Student: Which surface of the bacterial small ribosomal subunit protein uS8 does this nanobody cover?

The target: MNFMDSISNMIIMLKNASLAGKESISFPSSKIKNAIAECLKKEGYVGQVSKKVKKGFPVLEIELVYTDKTPKITEVERISKQSRRVYFKMKDIHSIRNGSGLLVLSTPKGILSGKEARKEQVGGEALFKLW

The starting binder: QVQLQESGGGLVQAGGSLRLSCAASGSLFGGSSFGWYRQAPGKEREFVATIDFEGSTDYADSVKGRFTISRDNAKNTVYLQMNSLKPEDTAVYYCAVVQHNPDEPDSLEYYWGQGTQVTVSS

Tutor: It covers adjoining helices, strands and loops, including target K31 and K33, which are positively charged, and target F57, which several binder side chains surround. Numbering runs sequentially along each chain, not by an antibody scheme. All structures and binding changes here are computational predictions, not observations.

Student: What does F34Y in the binder's CDR1 do?

Tutor: The modelled interaction gets weaker. The phenylalanine only grazes target F57, and the tyrosine variant has no reliable pose, so contacts cannot explain the loss.

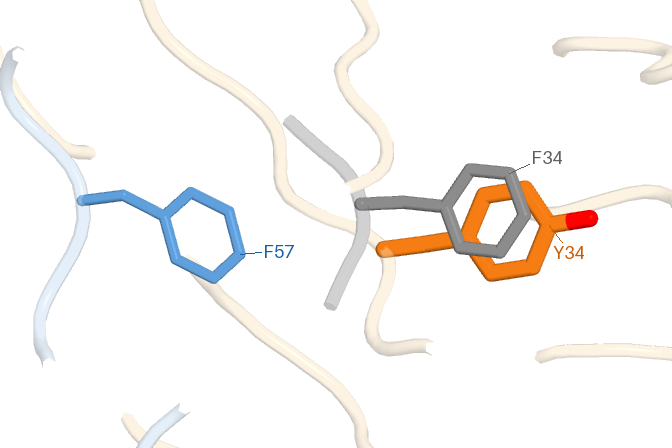
F34Y beside target F57, with the old side chain gray, the new one orange and target residues blue. Dashes in these pictures mark polar contacts in a single prediction; the text goes by what most predictions agree on, which may be fewer bonds.

Student: And V97F in CDR3?

Tutor: Predicted binding stays about the same, so the starting design remains the baseline. Valine has marginal contact with target F57, and phenylalanine finds no steady partner.

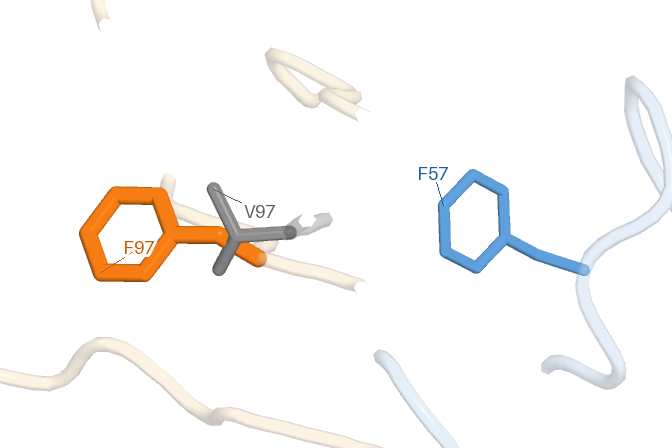
V97F with target F57.

Student: What about H100N, also in CDR3?

Tutor: The modelled interaction gets stronger, and this variant becomes the baseline. Asparagine gives up contact with target I25 but still lies against M13 and F27 and hydrogen-bonds to the S26 backbone. The smaller polar group may make that bond more comfortably.

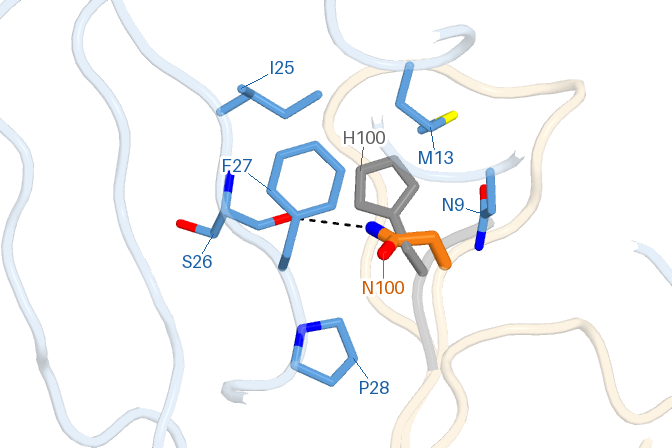
H100N with target M13, I25, S26 and F27.

Student: How does G31M in CDR1 fare?

Tutor: The modelled interaction is essentially unchanged, so glycine stays. Methionine meets target D5 and S6, perhaps offsetting two lost backbone hydrogen bonds, from binder G31 to target K33 and binder G30 to target N9.

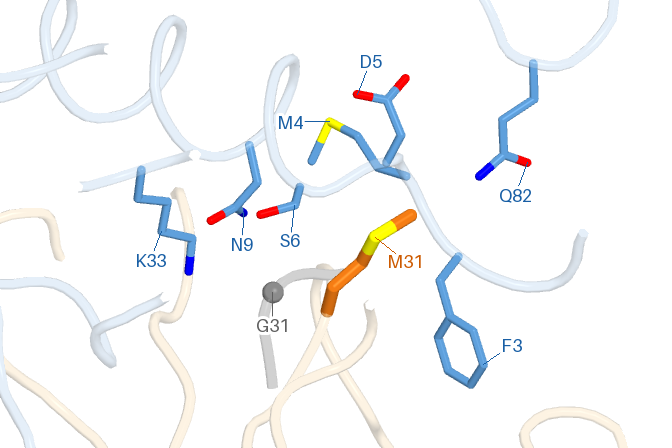
G31M with target D5, S6, N9 and K33.

Student: What happens with S56D in CDR2?

Tutor: The modelled interaction becomes much stronger, and the change joins H100N in the baseline. Serine hardly reaches target K31, whereas aspartate rests against it, plausibly drawn by the opposite charge. Binder S33 also gains contact with target F57, while binder P105 gains target I25 and a backbone hydrogen bond with target S26.

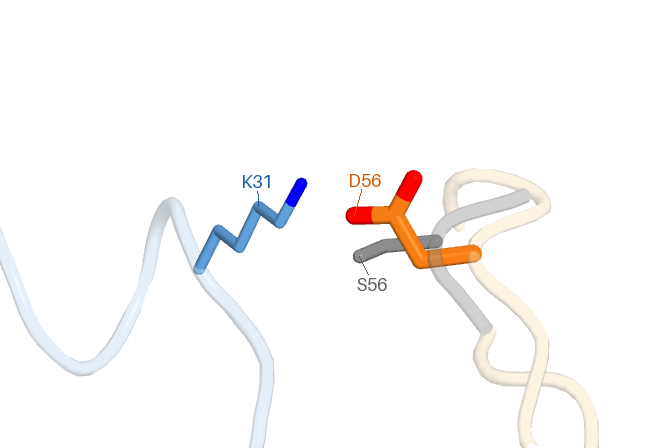
S56D with target K31.

Student: And S107L in CDR3?

Tutor: It weakens the modelled interaction. Serine skims target S26, while leucine holds no lasting contact and may leave a greasy group exposed. Binder D106 gains a salt bridge to target K22, but binder S33, F53 and P105 lose contacts.

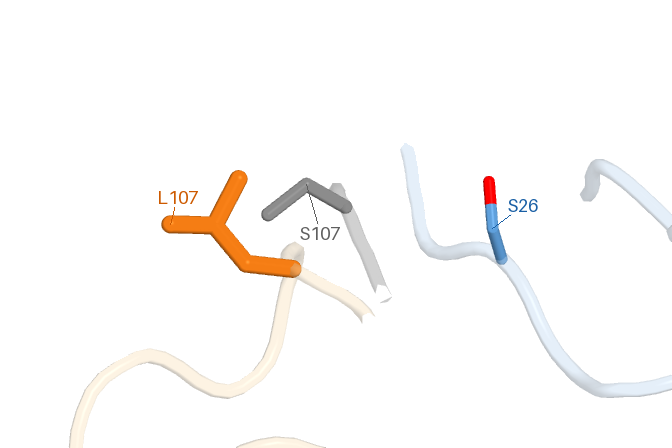
S107L with target S26.

Student: What does G31I do?

Tutor: The modelled interaction gets much weaker. Isoleucine touches target N9, but glycine's backbone bond to target K33 disappears, as does the bond between binder P105 and target S26.

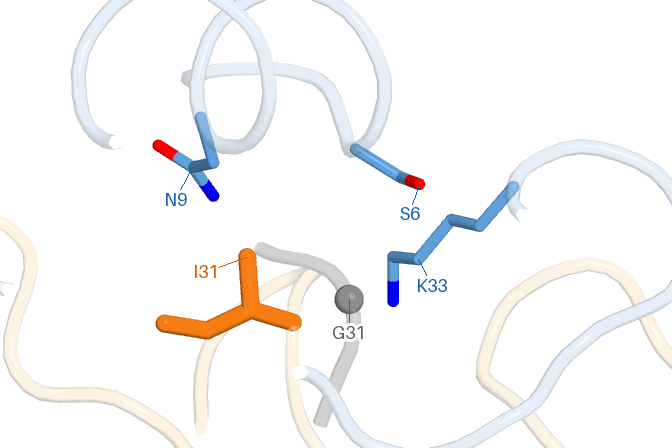
G31I with target S6, N9 and K33.

Student: And G31V?

Tutor: Predicted binding is again far weaker than the baseline's. Valine meets target S6 and loses the same two bonds. Like isoleucine, it branches next to the backbone, which may hinder a loop shape that glycine allows.

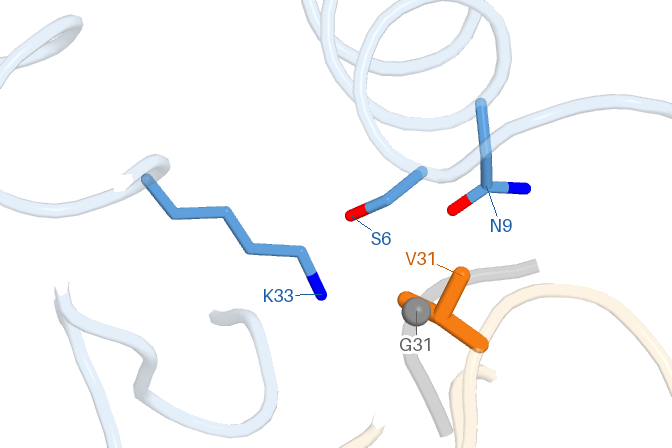
G31V with target S6, N9 and K33.

Student: What about N101Y in CDR3?

Tutor: The modelled interaction weakens sharply. Both side chains merely brush target M13, so local contacts explain little. Elsewhere, binder F53 leaves target S6 and binder P105 loses its backbone bond, suggesting a shifted fit.

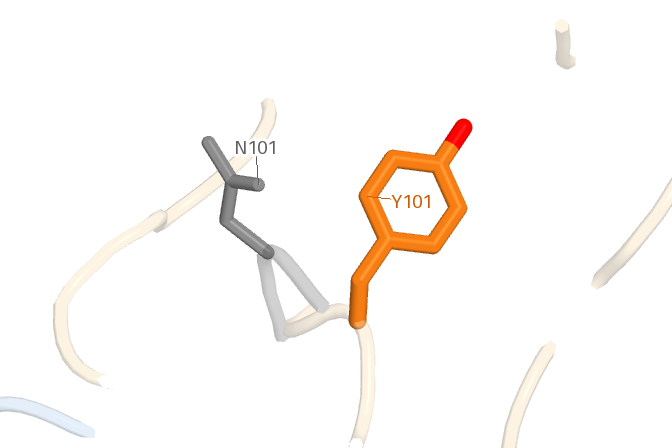
N101Y, with the old binder laid onto the new pose and no target residue close enough to draw.

Student: How does E54R in CDR2 turn out?

Tutor: It makes the modelled interaction much weaker. Arginine keeps the contact with target I32 but loses glutamate's hydrogen bond to target S6. A positive charge probably also sits poorly near target K31 and K33.

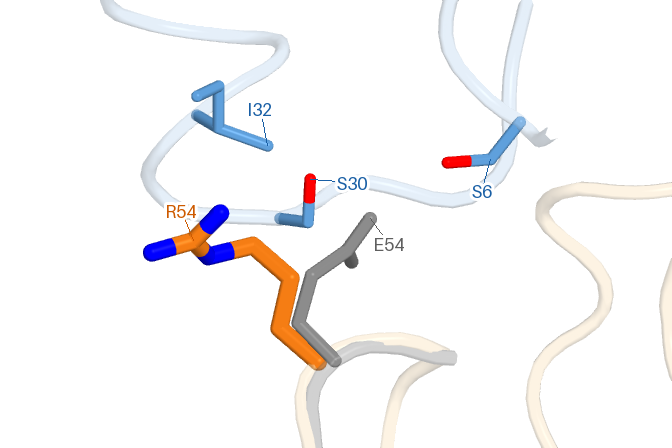
E54R with target S6, S30 and I32.

Student: And D52L in the same loop?

Tutor: Predicted binding gets far weaker. Aspartate lies against target S30, and leucine adds target S29, but binder T50, F53 and P105 lose contacts. This polar patch seems to suit the small acid better than a hydrocarbon.

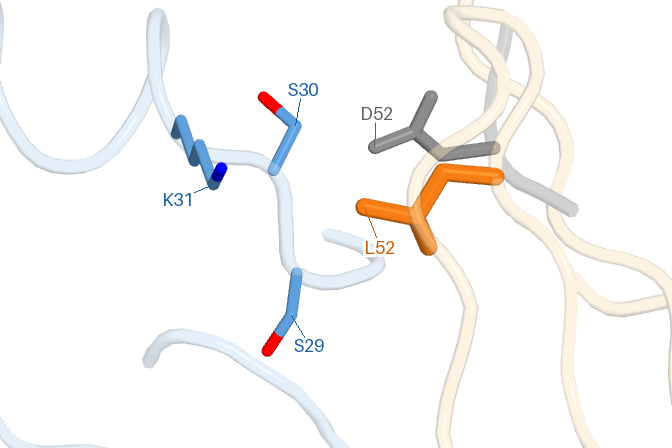
D52L with target S29, S30 and K31.

Student: Back in CDR1, what does G31L do?

Tutor: The modelled interaction is much weaker. Leucine reaches target S6 and N9 but loses the bond to target K33. Methionine loses that bond too without a net penalty, so branching may be the difficulty, although the methionine variant comes from an earlier baseline.

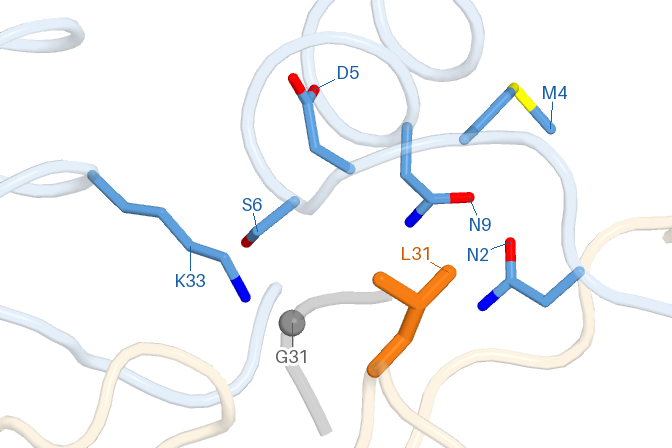
G31L with target S6, N9 and K33.

Student: What about F53E in CDR2?

Tutor: This strengthens the modelled interaction and is carried into the baseline. Phenylalanine leans on target F3 and S6, whereas glutamate hydrogen-bonds to target S6 and S30 and forms a salt bridge with target K33. These polar partnerships appear to outweigh the lost ring contacts. Binder E54 also gains a bond to the backbone of target K31.

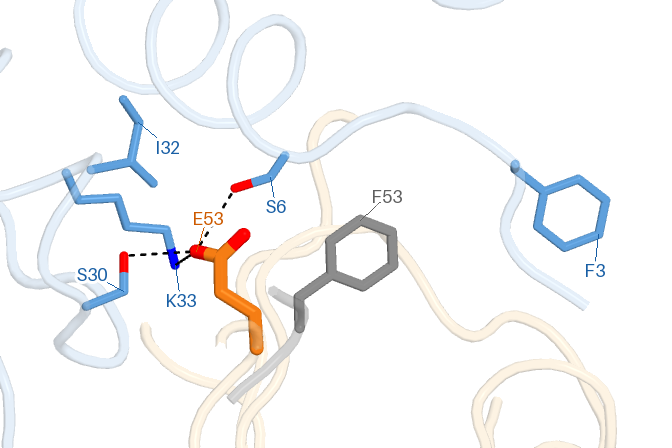
F53E with target F3, S6, S30 and K33.

Student: And N101W in CDR3?

Tutor: The modelled interaction gets weaker. Tryptophan, like asparagine, scarcely meets target M13. Binder P105 gains contacts, but binder N100 loses its backbone bond to target N9. As with tyrosine, a large ring may disturb the loop without finding a partner of its own.

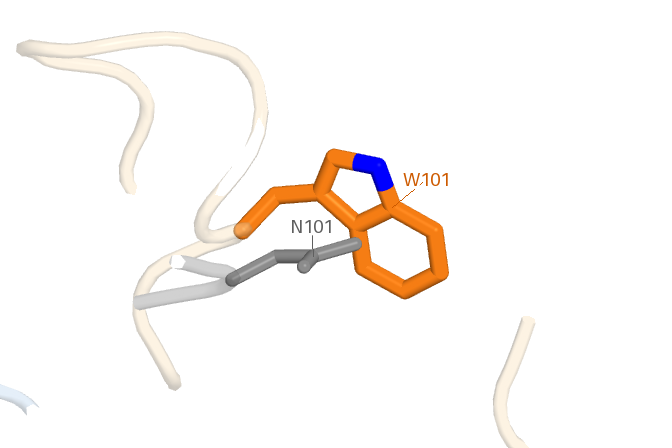
N101W, with no target residue close enough to draw.

Student: What happens with L28N in CDR1?

Tutor: A much weaker modelled interaction results. Leucine's backbone hydrogen-bonds to the backbones of target N2 and F3, while asparagine instead touches F3 and bonds to the backbone of target M4. Binder G30 loses its bonds to target M4 and N9, so the new side chain may disrupt the backbone pairing.

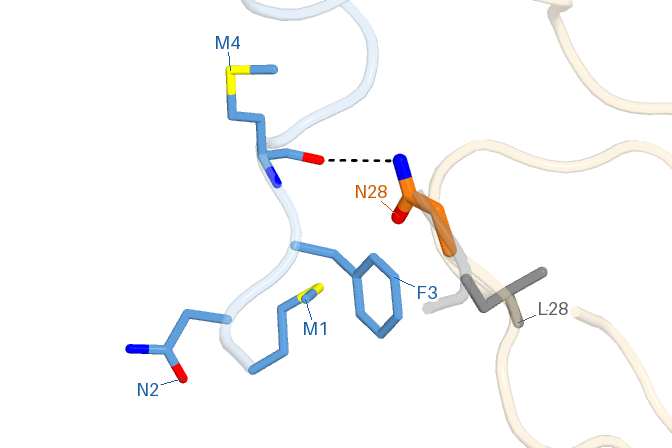
L28N with target N2, F3 and M4.

Student: And V98A in CDR3?

Tutor: Predicted binding weakens. Alanine still touches target P28 and F57, but presumably fills the space less well than valine. Binder T50 also loses target F57, and binder Y37 its bond to the backbone of target K55.

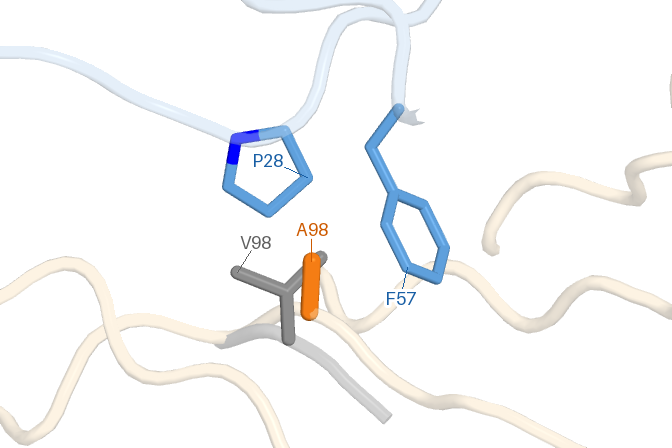
V98A with target P28 and F57.

Student: Which design comes out best overall?

Tutor: The one carrying H100N, S56D and F53E. Its modelled interaction is much stronger than the starting design's, and its interface is confidently predicted.

Its sequence: QVQLQESGGGLVQAGGSLRLSCAASGSLFGGSSFGWYRQAPGKEREFVATIDEEGDTDYADSVKGRFTISRDNAKNTVYLQMNSLKPEDTAVYYCAVVQNNPDEPDSLEYYWGQGTQVTVSS

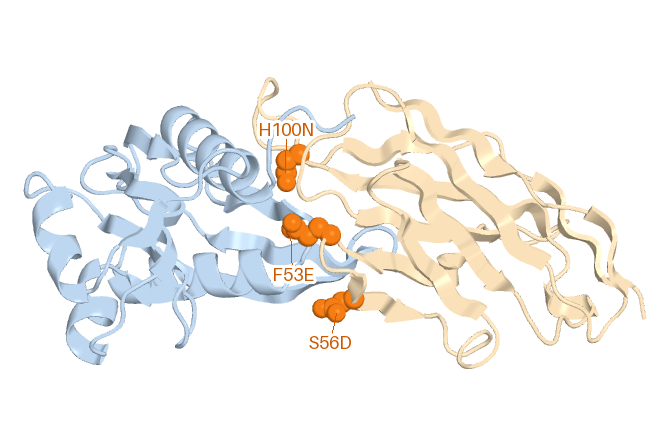
The whole final complex, with the target pale blue, the binder pale orange and the side chains that differ from the start as orange spheres.

Student: So what does this target want from a binder?

Tutor: The predictions favor an acidic CDR2, with binder E53 and D56 forming salt bridges to target K33 and K31, and binder D52 and E54 lying against target S30. They favor keeping binder L28 and G30, whose backbones pair with the target's N-terminus, along with glycine at binder position 31. In CDR3, the compact, polar N100 suits the backbone of target S26, while hydrophobic binder V98 and L108 cover target P28. Binder Y37, T50, V98 and Y110 supply rings and nonpolar surface around target F57.

On the binder, the predictions argue against branched side chains at 31, large rings at 101, leucine at 52 or 107, arginine at 54, asparagine at 28, tyrosine at 34 and shrinking V98.